# Minibinder variants against a Flavobacteriaceae HPt domain-containing protein

The target is an HPt domain-containing protein from Flavobacteriaceae.

Target sequence: MDVVPNLDYICQLSQGDKSFIHEILQVIKKELPLEIWTYNLHLAEEDFVMAAEDVHKLKHKISILGMEKGYHLAVDHEENLIKGNVSLKLDFDEILELMLCFIEKT

Starting binder sequence: SGEARRTIESGNGMAIYRLALQYLRKILKAGKNNDIKELKKLIKDLIEIIKLAEKHGDKLFAIIFKHLLELARRALKQAKAN

In silico complex, binder last:
């Protein structure tokens, strides 16, 4: 739950409304791949300020998917990027891959 | 409220999600108690929160709070019928 993507938070909020769950998932499915692509582009260009802004957007989806530990890592990574520190990149990439795999199956 | 506004404007996704849970719990409690006055207050709050989320461009949170608004409106209708 804290590291693995899940729908527990969204299901609790849904109160049995399946169309609400579907709408949330459709937005994530549409937006997440583009946001990850943009993040990777900014890193490749060494535009760490823009990469940090990309992480800021990505962590919203991390929190919605119930990944509490991943959210805290994303906050640290964002702060590190502003300082030009990429030490958490590989750990953050693993979080993004888990999210992509989850939305493909869901 | 001013706390809800600051929370939405912060962009802190975990805080915003926790705010959504707080509103859900308040709606369910007020609905169980047929608390028409509280439900009307929650509806006014949710309308403002939705406007803030849309202004900030946060589509996912706007969807979440619109769902909560619908729940609050249903609870108000039921409370008036009871």
């Amino acid at each position: 739950m804290d590291v693995v993507p899940n729908l527990d938070y969204i299901c609790q909020l849904s109160q049995g409304d399946k169309s609400f769950i579907h709408e949330i998932l459709q937005v994530i499915k549409k937006e997440l791949p583009l946001e990850i692509w943009t993040y990777n582009l900014h890193l490749a260009e060494e535009d760490f300020v823009m990469a940090a802004e990309d992480v800021h957007k990505l962590k919203h989806k991390i929190s919605i998917l119930g990944m509490e530990k991943g959210y805290h890592l994303a906050v640290d990574h964002e702060e590190n990027l502003i300082k030009g520190n990429v030490s958490l990149k590989l750990d953050f990439d693993e979080i993004l891959e888990l999210m992509l795999c989850f939305i493909e199956k869901t | 409220s001013g706390e809800a506004r600051r929370t939405i404007e912060s962009g802190n996704g975990m805080a915003i999600y926790r705010l959504a849970l707080q509103y859900l719990r308040k709606i369910l409690k007020a609905g169980k108690n047929n608390d028409i006055k509280e439900l009307k207050k929650l509806i006014k709050d949710l309308i403002e929160i939705i406007k803030l989320a849309e202004k900030h461009g946060d589509k996912l949170f706007a969807i979440i709070f619109k769902h909560l608004l619908e729940l609050a409106r249903r609870a108000l209708k039921q409370a008036k019928a009871n």

All structures and binding outcomes described here are computed, and none is measured.

## Variant 1

Q: What does N12W+L24Q, in a loop and helix 2 of the starting binder, do?

A: It is expected to hurt, so the start remains the parent sequence, the best design so far. Binder N12 hydrogen-bonds to target Y71, which tryptophan only grazes. Glutamine at 24 trades nonpolar contact with target L13 for hydrogen bonds to the target backbone at Q12 and L13. The salt bridge from binder K59 to target E31 also disappears. Either substitution could be responsible.

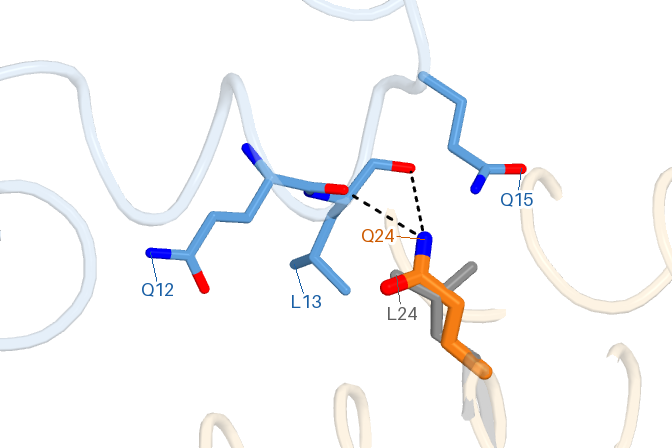
L24Q beside target Q12, L13 and Q15, with the old side chain gray, the new one orange and target residues blue. Only one of the repeated predictions is pictured each time, with dashes for its possible hydrogen bonds; the text follows the consensus of the predictions, so the two can differ.

## Variant 2

Q: How does K59Q+L68F, both in binder helix 4, fare?

A: This pair is expected to hurt. Binder K59 lies against target V27 and pairs with the negative charge of target E31, whereas neutral glutamine finds no lasting partner. Binder F68 meets target L13 more fully than leucine does, but binder A20 and H67 lose their contacts with that residue. Both the missing charge and the added bulk may matter.

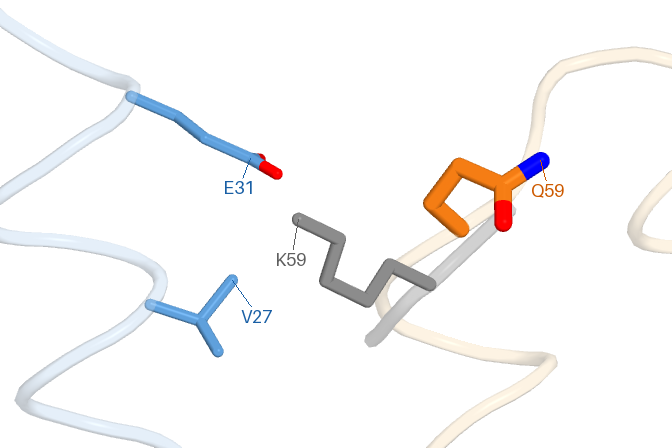
K59Q with target V27 and E31.

## Variant 3

Q: What follows from L71Y in binder helix 4?

A: The substitution is expected to hurt. Leucine rests on target Q15. Tyrosine keeps that contact, reaches target S14 and hydrogen-bonds to the backbone of both. These added contacts do not explain the poorer outcome.

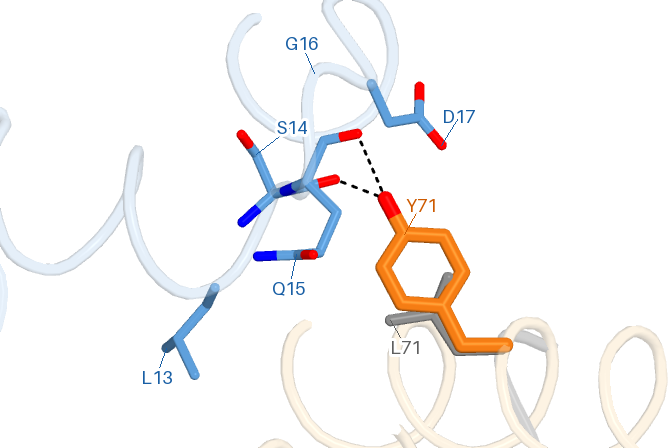
L71Y alongside the target stretch from L13 to D17.

## Variant 4

Q: What is the effect of L60R in binder helix 4?

A: It is expected to hurt badly. Binder L60 nestles among target I24, V27, I28, K61 and I64, while the arginine variant cannot be placed reliably on the target. A long, positive side chain probably fits poorly in a mostly nonpolar pocket bordered by a lysine.

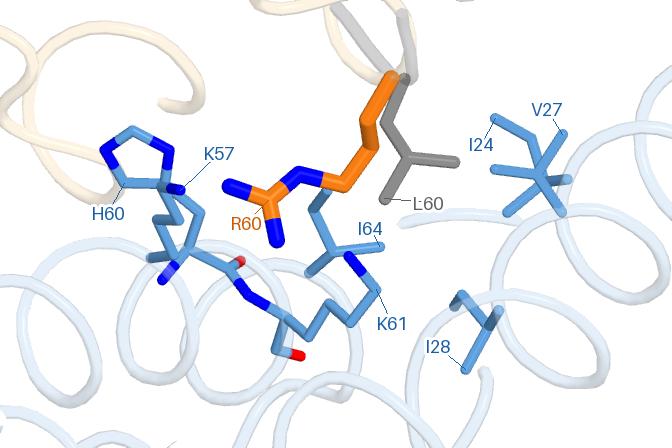
L60R overlaid on the parent's pose, among target I24, V27, I28, K61 and I64.

## Variant 5

Q: How does L60E+I64M, in the same helix, compare with the parent sequence?

A: Together they are expected to hurt greatly. In the parent, binder L60 fills its pocket and binder I64 touches target L13 and F20. The variant has no dependable bound arrangement. Since arginine also fares poorly at 60, the pocket plausibly disfavors either charge, though methionine's share is unknown.

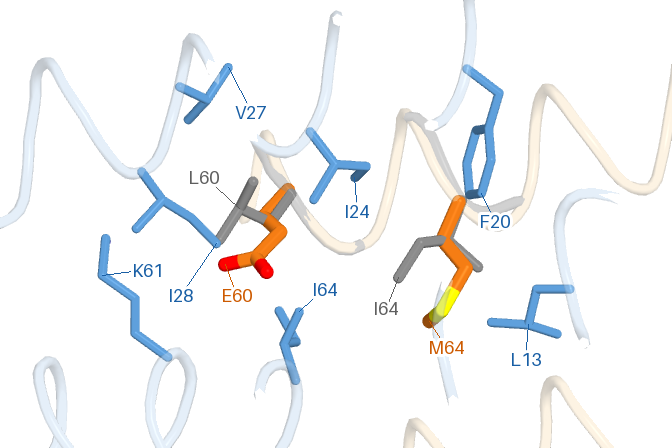
L60E+I64M overlaid on the parent's pose, with target L13, F20, I24, V27, I28, K61 and I64.

## Variant 6

Q: What happens with G11A+D58Y, at two binder loop positions?

A: The pair is expected to help, and this variant becomes the parent sequence. Binder G11 only brushes target H60, whereas A11 hydrogen-bonds to it through the backbone. At 58, aspartate's hydrogen bond to the same histidine gives way to tyrosine packing, a reasonable match between rings. Binder Y17 also gains contacts with target I10, S63 and I64, while binder I64 leaves target L13. Neither substitution can be credited alone.

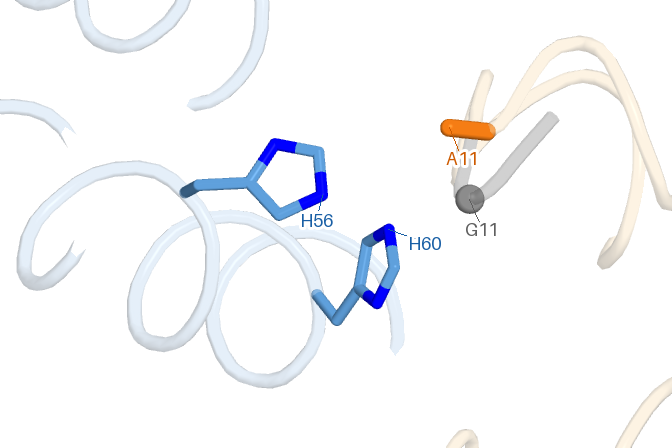
G11A near target H56 and H60.

## Variant 7

Q: What does I63N do in binder helix 4?

A: It is expected to hurt severely. Binder I63 lies against target F20, E23 and I24, and with asparagine no trustworthy complex emerges. The two side chains are similar in size, so the likely problem is a polar amide facing a largely hydrophobic patch.

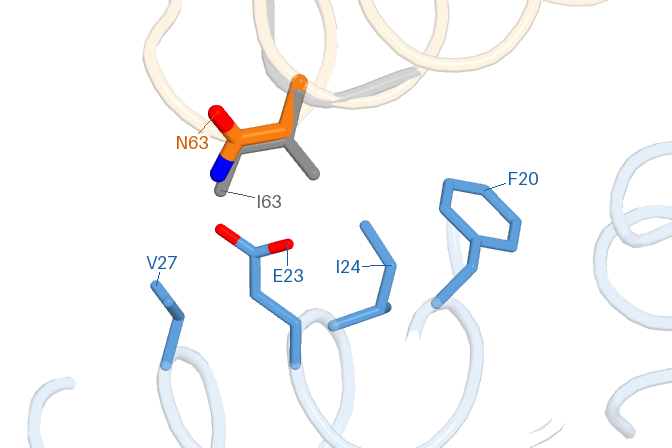
I63N overlaid on the parent's pose, with target F20, E23, I24 and V27.

## Variant 8

Q: How does Y17M, in binder helix 2, turn out?

A: It is expected to help, and it joins G11A+D58Y in the parent sequence. Tyrosine contacts target Y9, I10, L13, S63 and I64, with hydrogen bonds to the target backbone. Methionine keeps only the packing against target Y9, S63 and I64, while binder M14 picks up contact with target Y9. A flexible nonpolar chain may fit this surface more comfortably than a rigid ring.

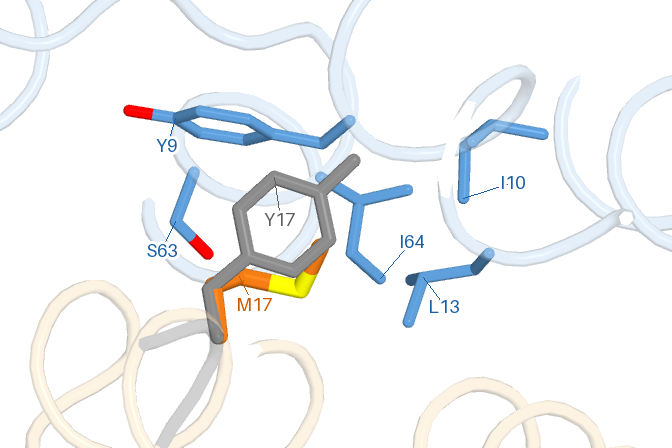
Y17M among target Y9, I10, L13, S63 and I64.

## Variant 9

Q: What comes of M14E+Y58M, in binder helix 2 and a loop?

A: Little change is expected, and the parent sequence stays. Binder M14 touches target Y9, S63, E68 and Y71. Glutamate keeps the Y71 contact and bonds through its backbone to target S63, but sits near the like charge of target E68. Binder M58 scarcely reaches target H60, where tyrosine packs. The losses may be minor or offset by the new bond.

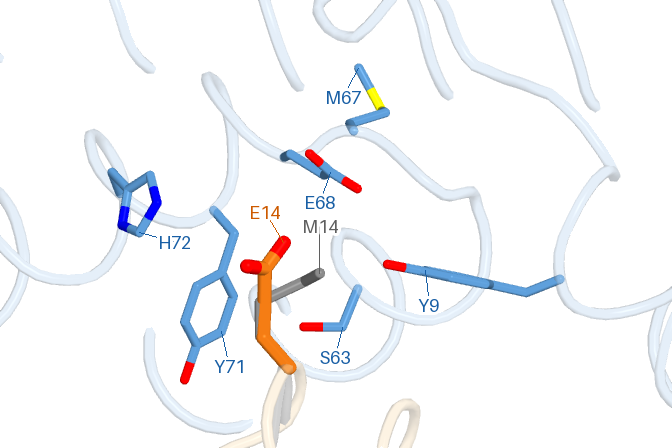
M14E with target Y9, S63, E68 and Y71.

## Variant 10

Q: What is the effect of L68Y in binder helix 4?

A: This is expected to hurt a great deal. Leucine hardly meets target L13, while tyrosine presses against it and hydrogen-bonds to its backbone. However, binder A20, L21 and I63 lose contact with target L13, Y9 and E23, respectively. The A20 contact also vanishes in the L68F variant, suggesting that a ring here disturbs the surrounding fit.

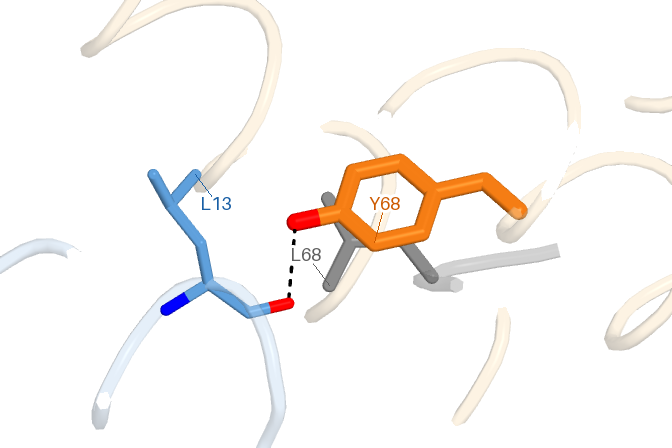
L68Y next to target L13.

## Variant 11

Q: How does G13L+F61T, in binder helices 2 and 4, fare?

A: The combination is expected to hurt. Leucine keeps glycine's backbone hydrogen bond to target Y71 and adds packing against target K59, H60 and Y71. Binder F61 covers target H60 and I64, whereas threonine only hydrogen-bonds to the histidine. Binder A11 and Y58 both lose hold of target H60, so disruption around that residue is a plausible cause.

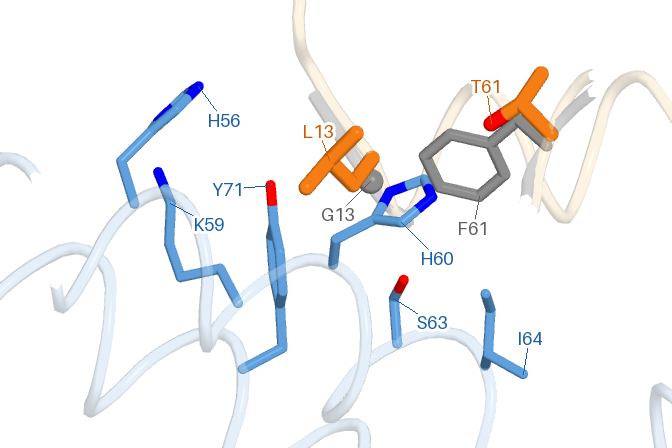
G13L+F61T with target K59, H60, I64 and Y71.

## Variant 12

Q: What does M14Y+L24I do in binder helix 2?

A: It is expected to hurt. Tyrosine at 14 retains methionine's contacts with target E68 and Y71 but not with Y9 and S63. Isoleucine at 24 touches target L13 and Q15, as leucine does. The M14E variant sheds similar packing with little net effect, so the contacts leave this result unexplained.

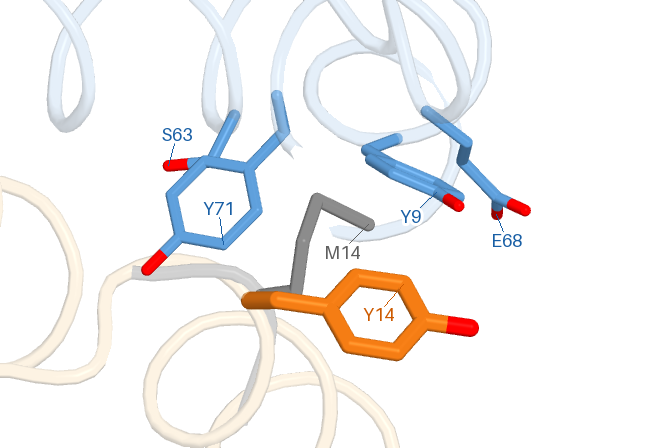
M14Y beside target Y9, S63, E68 and Y71.

## Variant 13

Q: What follows from the binder loop substitution N12D?

A: It is expected to make little difference and is not carried forward. Aspartate resembles asparagine in shape and likewise hydrogen-bonds to target Y71. The position appears to tolerate a negative charge.

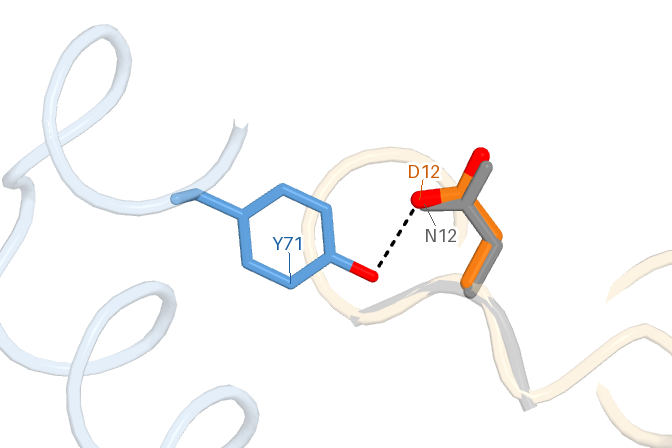
N12D next to target Y71.

## Variant 14

Q: How does G13Y+I63N, in binder helices 2 and 4, compare with the parent sequence?

A: These substitutions are expected to hurt sharply, and the binder sits differently on the target. Position 13 gives up its backbone bond to target Y71, with tyrosine meeting target K30 and P33 instead. Asparagine at 63 keeps none of isoleucine's packing on target F20, E23 and I24. Given variant 7, I63N may be enough to account for the decline.

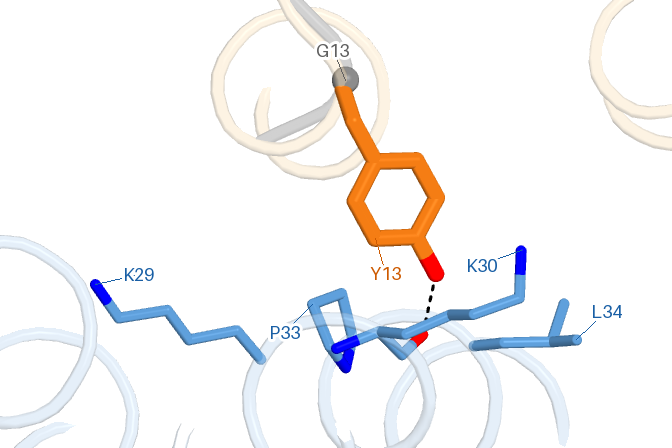
G13Y with the parent binder overlaid on the variant's pose, near target K29, K30, P33 and L34.

## Variant 15

Q: What happens with N12Y+H67L, in a binder loop and helix 4?

A: The pair is expected to hurt badly, leaving the binder's placement uncertain. In the parent, binder N12 bonds to target Y71. Binder H67 hydrogen-bonds to the target backbone at L13 and S14 while resting against target S14, D17 and F20. Leucine's side chain cannot make those bonds, a likely cost, although the bulkier residue at 12 may contribute.

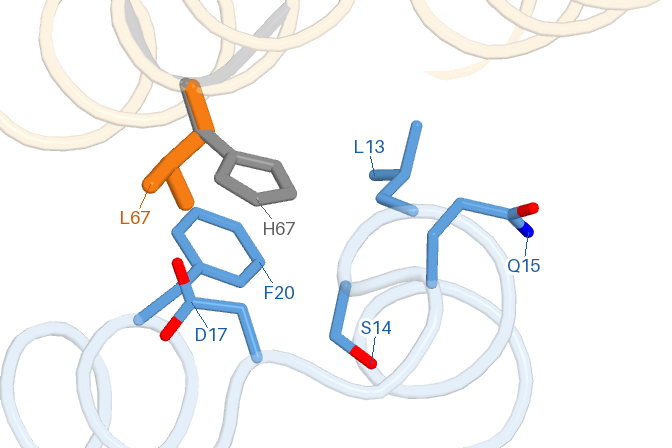
H67L overlaid on the parent's pose, with target L13, S14, Q15, D17 and F20.

## Variant 16

Q: What comes of L24Y+I63V, in binder helices 2 and 4?

A: This variant is expected to hurt. Tyrosine at 24 stays on target L13 but exchanges target Q15 for packing and a backbone bond at target Q12. Binder L28 also loses target Q15. Valine at 63 still touches target F20, E23 and I24, though it may fill the space less fully than isoleucine. The two effects cannot be separated.

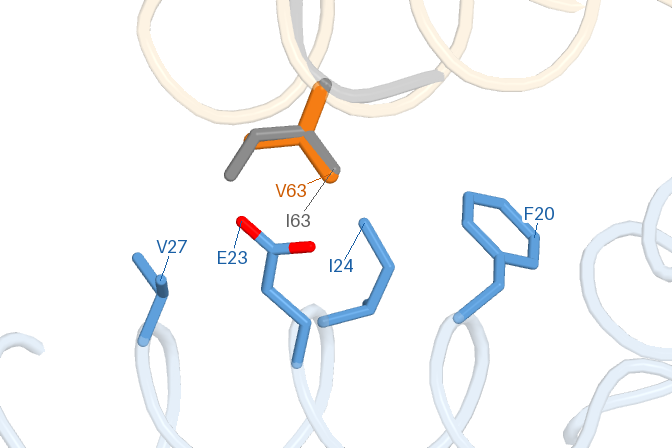
I63V with target F20, E23, I24 and V27.

## Variant 17

Q: How does M14R+I64P, in binder helices 2 and 4, turn out?

A: It is expected to hurt greatly. Arginine at 14 forms a salt bridge with target E68 but loses methionine's contacts with target Y9 and S63. Binder I64 touches target I10, F20 and I64, whereas proline meets target F20 and I24. Proline lacks the backbone NH that helical hydrogen bonding needs, making it a likely but unproven cause.

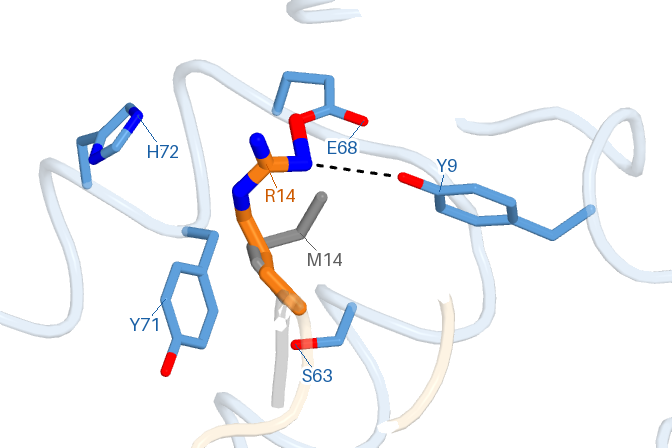
M14R near target Y9, S63, E68, Y71 and H72.

## Variant 18

Q: What is the effect of L21F+I63E, in binder helices 2 and 4?

A: Together they are expected to hurt severely. Phenylalanine at 21 keeps leucine's contacts with target Y9, Q12 and L13. Glutamate at 63 loses isoleucine's packing and brings a negative charge close to target E23. That looks the likelier problem, since polar asparagine also fares poorly there.

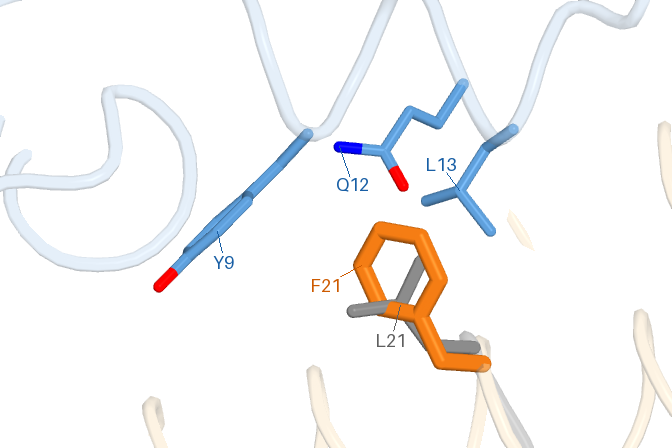
L21F beside target Y9, Q12 and L13.

## What the target wants from a binder

The best design is variant 8, which carries G11A+Y17M+D58Y and is predicted to bind far better than the start.

Final binder sequence: SGEARRTIESANGMAIMRLALQYLRKILKAGKNNDIKELKKLIKDLIEIIKLAEKHGYKLFAIIFKHLLELARRALKQAKAN

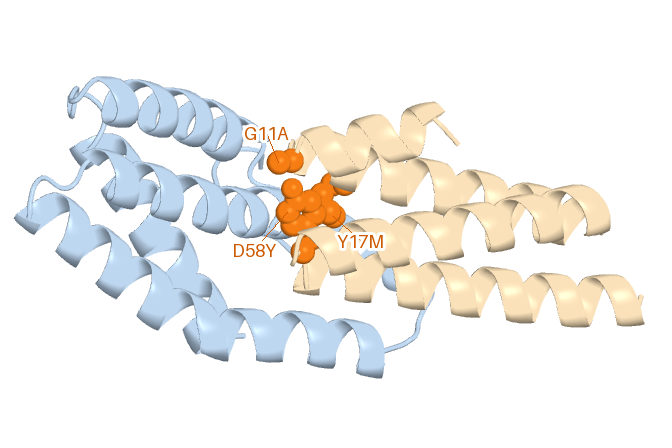
The whole final complex, with the target pale blue, the binder pale orange and the side chains that differ from the start as orange spheres.

The predictions favor a hydrophobic face on binder helix 4. The clearest cases are L60, in the pocket around target I24, V27 and I28, and I63, against target F20 and I24. Binder F61 and I64 extend this face, flanked by K59 pairing with target E31 and H67 bonding to the target backbone, although evidence for these four comes from paired substitutions.

On binder helix 2, methionine is favored over tyrosine at 17, with M14, L21 and L24 supplying nonpolar contact around target Y9 and L13. In the binder loops, A11 and Y58 are favored together beside target H60, and either asparagine or aspartate at 12 suits target Y71.

The predictions argue against charge at binder position 60, polar residues at 63, tyrosine at 68 or 71, and probably proline at 64. Overall, they favor a close nonpolar fit over extra hydrogen bonds.